Designing a minibinder against PqqD

How can a small protein cover a surface that mixes greasy side chains, charged groups and exposed backbone? Burying nonpolar atoms generally pays, but polar groups that lose their water need new partners. Coenzyme PQQ synthesis protein D (PqqD) from Actinomycetes poses this problem for a 90-residue minibinder. Every structure and every effect on binding described here comes from computation, not experiment.

Target sequence: MTIRLRDDVSLTETDDGSGVLLDERSGEYWQLNASGLTTLRMSLAGAAEQDIAGALVPEDPAGERVSLGRAVLDVRELVEQLVASGLVVRG

Starting binder: PSERERKFRRAIRIAKKLNKVIEEFLKPFGLYFFIPEPLDEFDDEYIRELREKLREKVKDYLKSPEEVEKYADRFEEKLKEVMEEVKREQ

Computed backbone of the complex, before any changes:
């Protein structure tokens, strides 16, 4: 298992595709937009960074908006931020 | 309702409103964005940081620096509207 929520952290998904993380230890709330929620959900399910990035990038193979390589780095960065914020742990 | 319940309901409302604004401004370019920040720190300084992040993401997709700043100004204006809506709904 590559990552998991810290034991005192819960995730609530809204019906519009955003998410809220509750840190029950501190009582603080954190938010994720649609791309952040997708990244977290797929990471918790054990998906590889490349597969997560593929799910976020539009079908445009030219990559004029976002390339797959850039998307992999963005996925990695979000996971690092979640770890640094104390919301997830590496397994 | 308890303070914890109010804070949780507020967090849900903010997340949904922010997601709508972010998608409005990034979806036309196929861009994605994330904001893993505490919601009780949603203030003018945070809005300016989000504005700058959006500006950097779209600057290569718009025709001129003037159009980039105009786009970022509209984004910031919408975020301020979200903040004011949340204050009124407390």
């Amino acid at each position: 298992m590559t990552i998991r929520l810290r034991d005192d952290v819960s995730l609530t998904e809204t019906d519009d595709g955003s998410g809220v993380l509750l840190d029950e230890r501190s009582g603080e709330y954190w938010q994720l937009n649609a791309s952040g929620l997708t990244t977290l959900r797929m990471s918790l399910a054990g998906a590889a960074e490349q597969d997560i990035a593929g799910a976020l990038v539009p079908e445009d193979p030219a990559g004029e908006r976002v390339s797959l390589g850039r998307a992999v780095l963005d996925v990695r960065e979000l996971v690092e931020q979640l770890v640094a914020s104390g919301l997830v742990v590496r397994g | 309702p308890s303070e914890r319940e109010r804070k949780f309901r507020r967090a849900i409302r903010i997340a949904k409103k922010l997601n709508k604004v972010i998608e409005e401004f990034l979806k036309p370019f196929g861009l994605y964005f994330f904001i893993p920040e505490p919601l009780d720190e949603f203030d003018d300084e945070y809005i300016r940081e989000l504005r700058e992040k959006l500006r950097e993401k779209v600057k290569d997709y718009l025709k001129s620096p003037e159009e980039v700043e105009k786009y970022a100004d509209r984004f910031e204006e919408k975020l301020k509207e979200v903040m004011e809506e949340v204050k009124r709904e407390q």

Mutations are always in the binder. Each mutant is made from, and compared with, the reference: the best design so far, initially the starting binder.

1. What happens on changing Lys16 to Met and Phe33 to Val? Predicted affinity falls. In the reference, Lys16 on the first helix forms a salt bridge with target Asp15, while the loop backbone at Phe33 hydrogen-bonds to target Asn33. Methionine cannot pair charges, which may matter, but the mutant has no reliable pose to check.

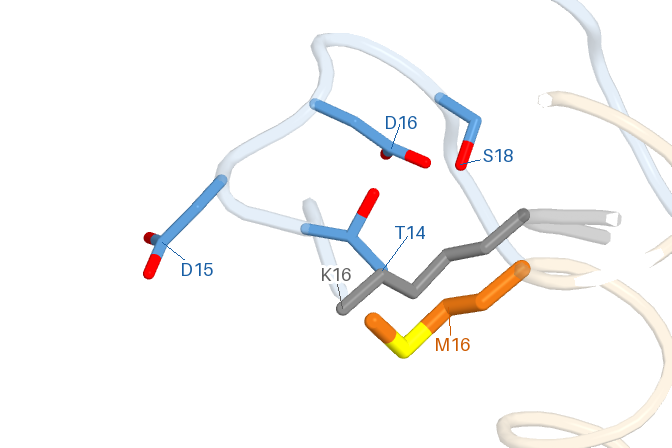
Lys16 to Met, with the old side chain gray, the new one orange, and target Thr14, Asp15, Asp16 and Ser18 blue. Throughout, dashed lines are the polar contacts of just the one model drawn; a bond that most other predictions lack is treated as absent in the text.

2. How does Phe33 to Arg fare? It is disfavored by the calculation. The original bond to target Asn33 uses backbone, which arginine also has, and the mutant's placement is uncertain, so the contacts leave this unexplained.

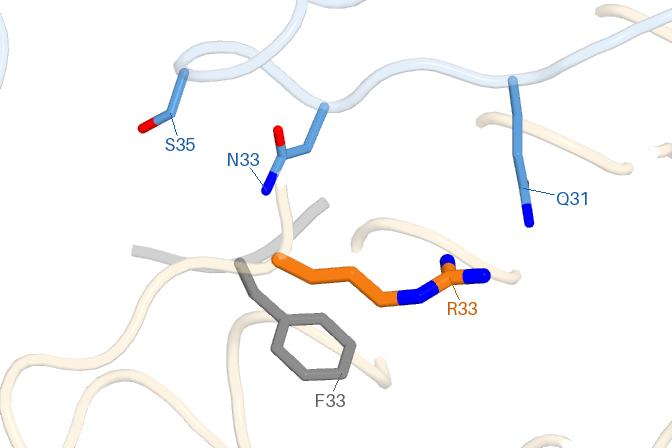
Phe33 to Arg beside target Gln31, Asn33 and Ser35.

3. What follows from Lys16 to Ser with Phe34 to Gln? The modelled interface deteriorates sharply, and no dependable pose emerges. Phe34, on the binder's strand, lies against target Leu78 and Gln81 in the reference. Losing that nonpolar cover, the Lys16 salt bridge, or both could be responsible.

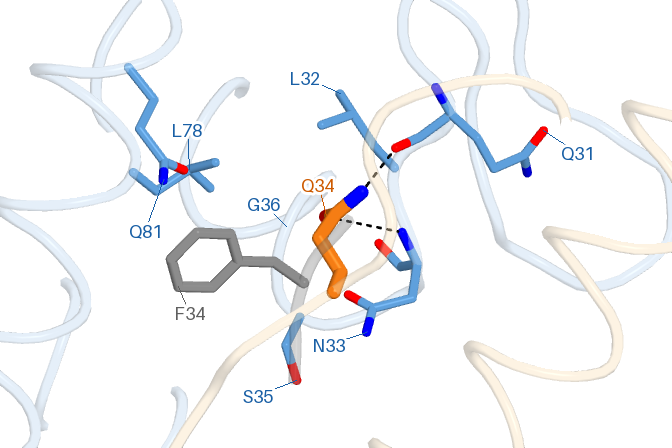
Phe34 to Gln near target Leu32, Leu78 and Gln81.

4. What do Ala15 to Gly and Leu18 to Ala do? The pair is computed to be unfavorable. Ala15 originally grazes target Val20 and Gln31, and Leu18 rests on that glutamine. The new contacts are uncertain, but both mutations remove packing surface, and glycine may loosen the helix.

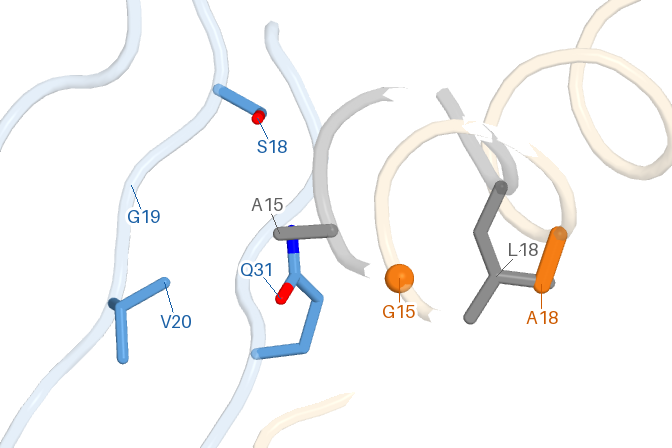
Ala15 to Gly and Leu18 to Ala opposite target Ser18, Val20 and Gln31.

5. How does Pro36 to Gln compare? Predicted affinity drops. The strand proline contacts target Leu78 and Gln81, whereas the glutamine cannot be placed with confidence. The ring may suit this arrangement of the strand, although that is only an inference.

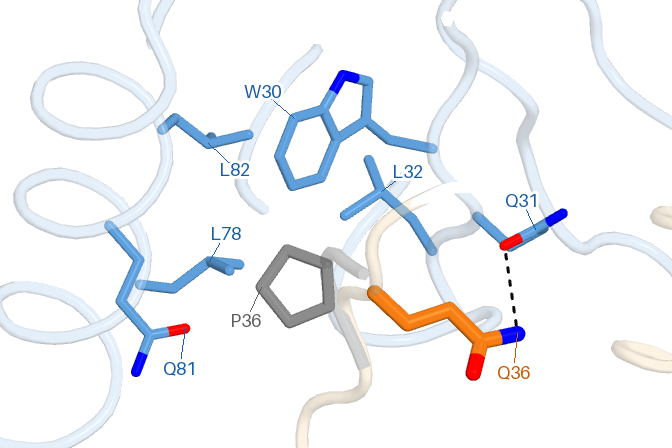
Pro36 to Gln among target Trp30, Leu78 and Gln81.

6. What about Phe8 to Tyr with Ile22 to Arg? The calculation disfavors them. On the reference's first helix, Phe8 meets target Thr12 and Tyr29, and Ile22 brushes target Asn33. Both mutations add polarity, but without a trustworthy pose the cause stays open.

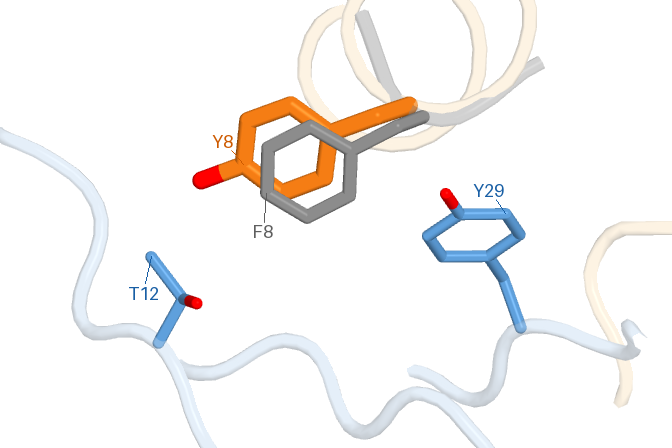
Phe8 to Tyr beside target Thr12 and Tyr29.

7. What results from Tyr32 to Pro and Phe34 to Leu? The modelled interface improves greatly, and this mutant becomes the reference. In the binder's loop, Pro32 keeps tyrosine's contacts with target Ser35 and Asp74 and adds Leu56 and Leu78. Leu34 leaves target Leu78, retains Gln81 and reaches a hydrophobic cluster of Trp30, Leu32, Leu82 and Leu87. The backbone bond to target Tyr29 passes from binder Leu39 to Glu37. Smaller side chains plausibly let the segment settle differently, though the gain belongs to the pair.

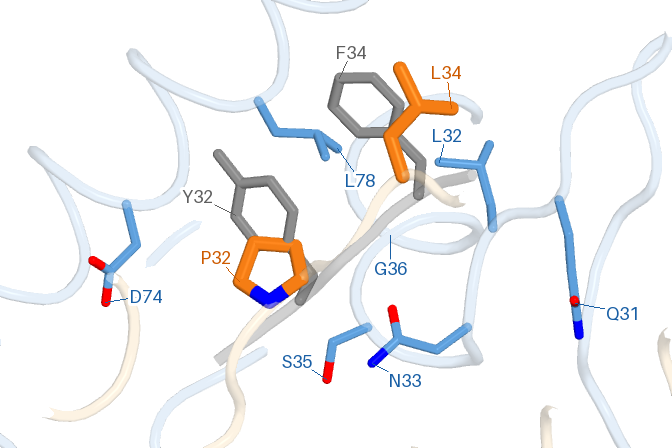
Tyr32 to Pro and Phe34 to Leu near target Leu32, Ser35, Asp74 and Leu78, with the old binder superimposed on the new pose.

8. What does Ile35 to His do? Predicted affinity rises, and the mutation is carried forward. Both strand residues lie against target Gln31 and pair with its backbone, but histidine adds a further hydrogen bond to it. Giving this polar neighbor a partner probably explains the gain.

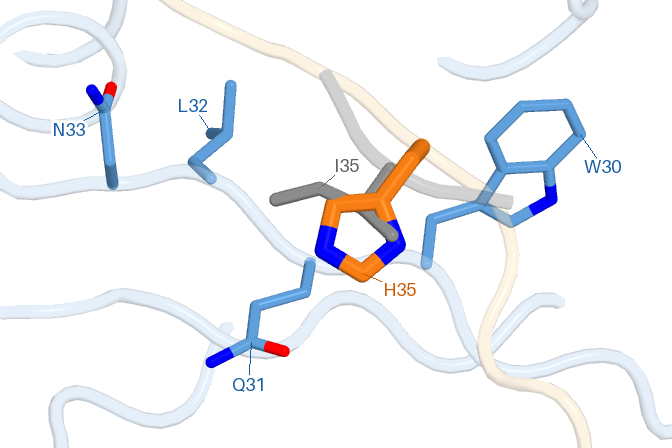
Ile35 to His alongside target Trp30, Gln31, Leu32 and Asn33.

9. How do Leu18 to Phe and Tyr61 to Val fare? They are computed to be unfavorable. Tyr61, on the second helix, spans target Arg65, Val66, Arg70 and Asp74 and hydrogen-bonds to the aspartate; valine reaches only Arg70. Binder Phe18 also loses leucine's faint contact with target Gln31. The shorter reach at 61 is a likely cause, but is not isolated.

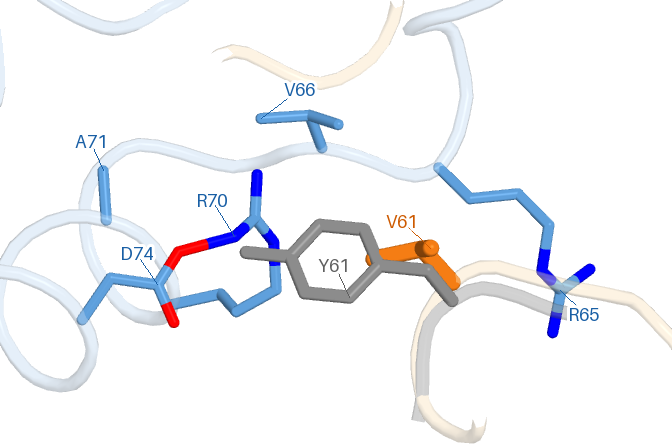
Tyr61 to Val facing target Arg65, Val66, Arg70 and Asp74.

10. What is the effect of Leu34 to Phe alone? The modelled interface deteriorates. The ring keeps leucine's partners and adds target Leu78 and Ser85, yet binder His35 loses its backbone pairing and packing with target Gln31. The extra bulk appears to displace the strand, so a residue can gain contacts at its neighbor's expense.

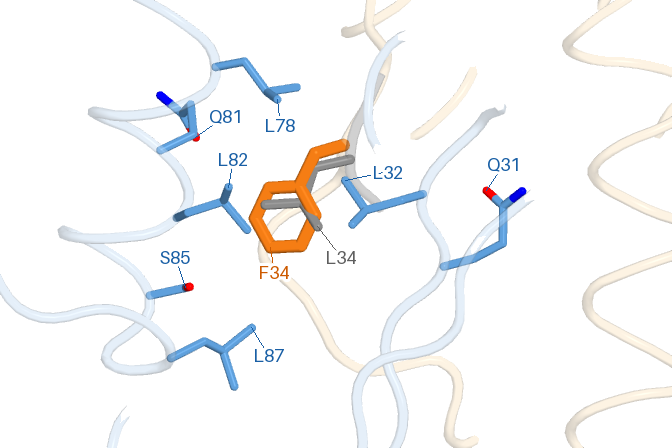
Leu34 to Phe among target Leu32, Leu78, Gln81, Leu82, Ser85 and Leu87.

11. What comes of Phe8 to Trp with Tyr61 to Ala? Predicted affinity declines. Trp8 extends from target Tyr29 to Thr12 and Val20, but Ala61 gives up tyrosine's packing and hydrogen bond and only skims target Arg70. Binder Leu31 also leaves target Asp74. These losses seem to outweigh any benefit from tryptophan.

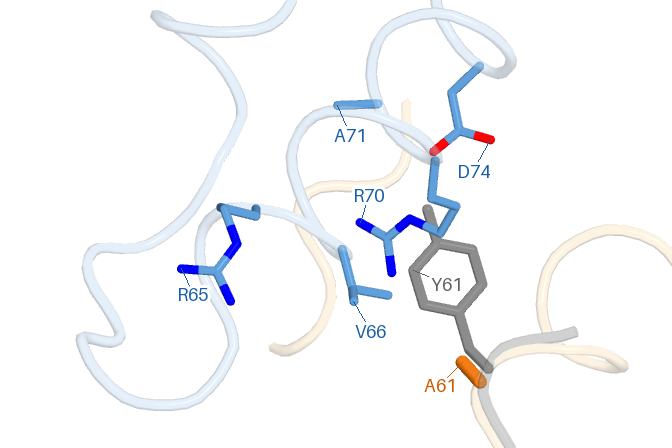
Tyr61 to Ala near target Arg65, Val66, Arg70 and Asp74.

12. How does Glu23 to Tyr compare? It is strongly disfavored by the calculation. From the first helix, glutamate touches target Asn33 and hydrogen-bonds to the backbone of target Ala34, while tyrosine makes no lasting contact. A carboxylate is a good acceptor for a backbone NH, a role the bulky phenol apparently cannot fill here.

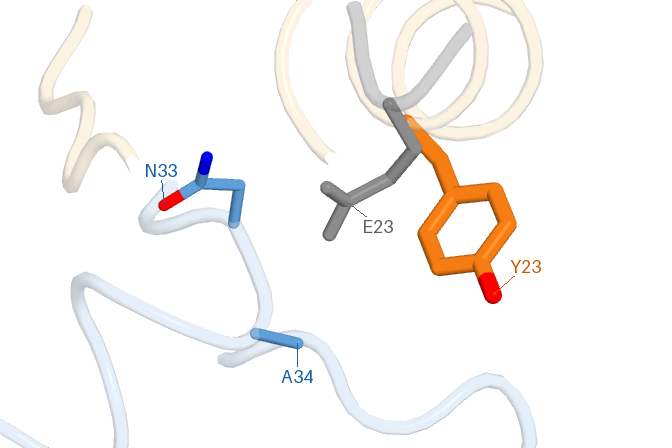
Glu23 to Tyr beside target Asn33 and Ala34.

13. What happens with Lys16 to His and Ile22 to Ala? Predicted affinity falls steeply. The salt bridge to target Asp15 gives way to a glancing contact with Asp16, and binder position 22 loses its light touch on target Asn33. Histidine, shorter and mostly neutral, is probably a poor substitute beside this acidic loop, though Ala22 may contribute.

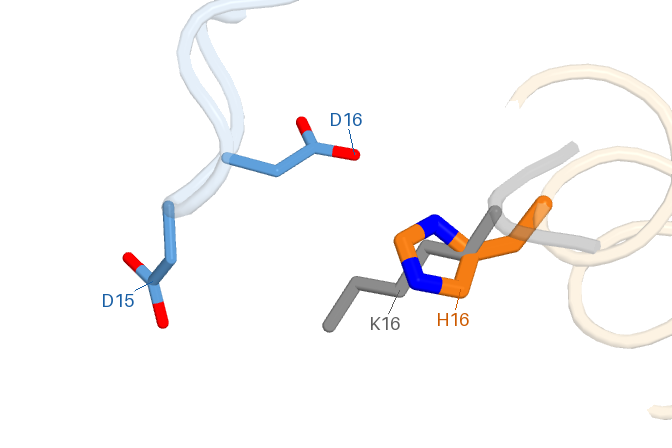
Lys16 to His next to target Asp15 and Asp16.

14. What do Leu34 to Thr and Lys63 to Ser do? Predicted affinity is about unchanged, and the reference stays. Thr34 exchanges much of leucine's hydrophobic cluster for contact with target Leu78 and hydrogen bonds to target Gln81 and the Gln31 backbone. Binder Ser63, in a loop, loses only marginal contacts with target Glu64 and Arg65. The new bonds may offset the lost packing.

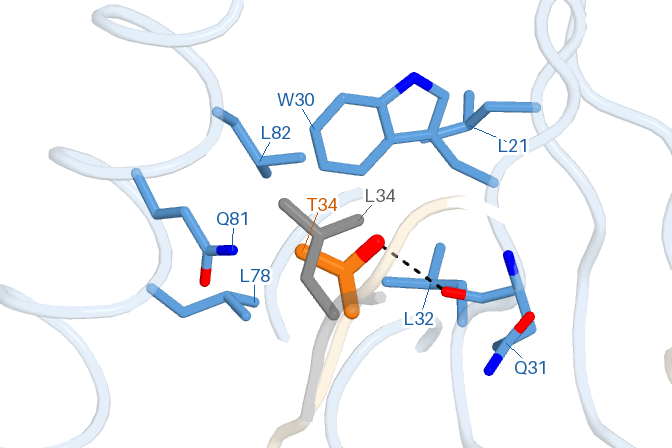
Leu34 to Thr among target Trp30, Gln31, Leu32, Leu78 and Gln81.

15. What follows from Pro32 to Ala with Glu37 to Val? The pair is computed to be favorable and joins the reference. Ala32 still contacts target Ser35 and Leu78, and its backbone hydrogen-bonds to target Asp74, presumably through the NH that proline lacks. Just past the strand, Val37 keeps the backbone pairing with target Tyr29 and adds packing against Trp30. Either mutation could supply the gain, which comes although binder Tyr61 releases target Asp74.

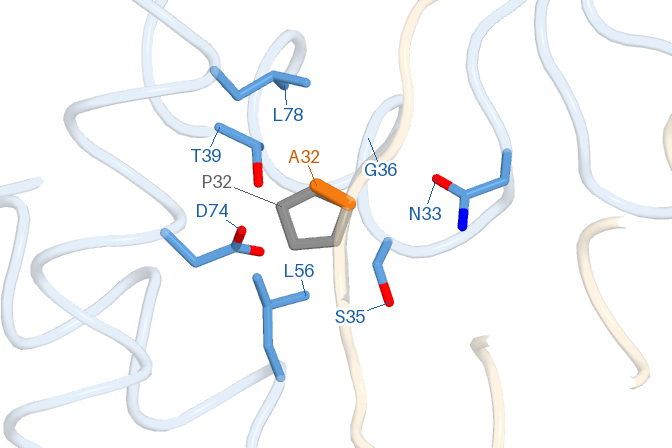
Pro32 to Ala near target Ser35, Leu56, Asp74 and Leu78.

16. How do Ala32 to Phe and Pro36 to Ile fare? The modelled interface deteriorates severely. Phe32 shifts to target Leu56 and Ala71, abandoning Ser35, Leu78 and the bond to Asp74. Ile36 keeps target Trp30 and adds Leu32, while binder Ala15 and Asn19 lose interactions with target Gln31. The large ring may force a different seating, but its effect is not isolated.

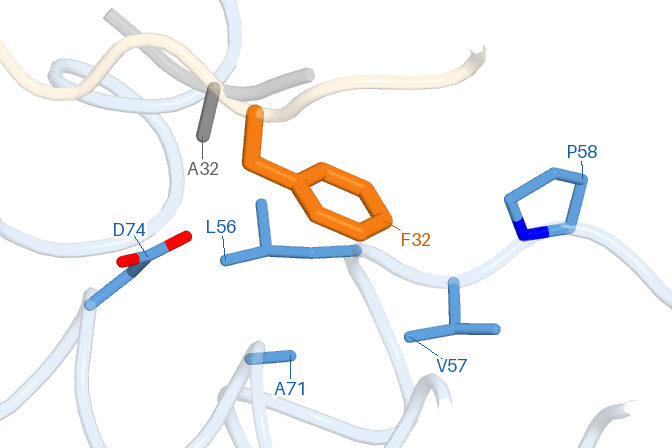
Ala32 to Phe near target Leu56, Ala71 and Asp74, with the old binder superimposed on the new pose.

17. What results from His35 to Gly and Pro36 to Glu? The calculation shows no clear preference, so neither is kept. Gly35 preserves the backbone pairing with target Gln31 without histidine's side-chain contacts. Glu36 still meets target Trp30 but approaches the like charge of target Glu28. New packing of binder Leu18 and Val37 against target Gln31 may compensate.

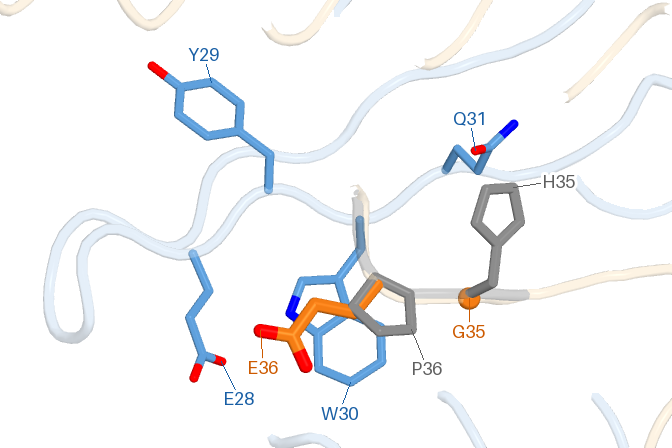
His35 to Gly and Pro36 to Glu along target Glu28, Tyr29, Trp30 and Gln31.

The best design overall is mutant 15, which differs from the start by Tyr32 to Ala, Phe34 to Leu, Ile35 to His and Glu37 to Val. Its predicted affinity is far higher, and its interface is modelled with confidence.

Final binder: PSERERKFRRAIRIAKKLNKVIEEFLKPFGLAFLHPVPLDEFDDEYIRELREKLREKVKDYLKSPEEVEKYADRFEEKLKEVMEEVKREQ

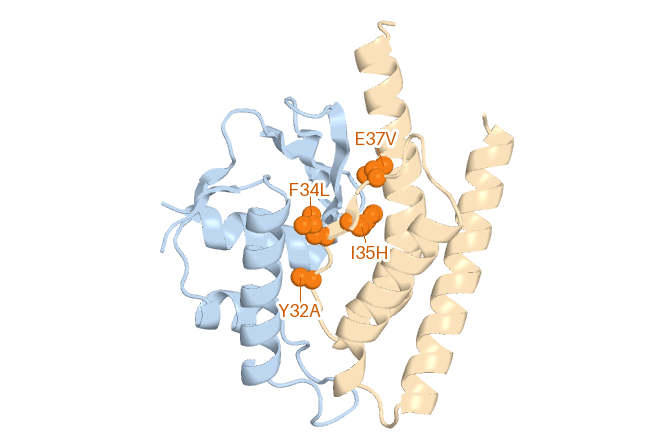
The final complex, with the target pale blue, the binder pale orange and the side chains that differ from the start as orange spheres.

What does PqqD want from a binder? The predictions favor binder residues 33 to 37 pairing their backbone with target Asn33, Gln31 and Tyr29, with side chains that leave this pairing intact. At binder position 34, leucine suits the hydrophobic cluster better than phenylalanine, and threonine appears tolerable. Histidine is preferred to isoleucine at 35, although the glycine mutant suggests its side chain is not essential. Alanine at 32 and valine at 37 are favored together.

Around this core, the calculations favor keeping binder Glu23 as an acceptor for the target Ala34 backbone. Paired mutations also point to a long cation at binder position 16, facing target Asp15, and to tyrosine at 61, covering target Val66 and Arg70. The predictions argue against removing these side chains, against arginine at 33, and against aromatic bulk at 34 and probably 32.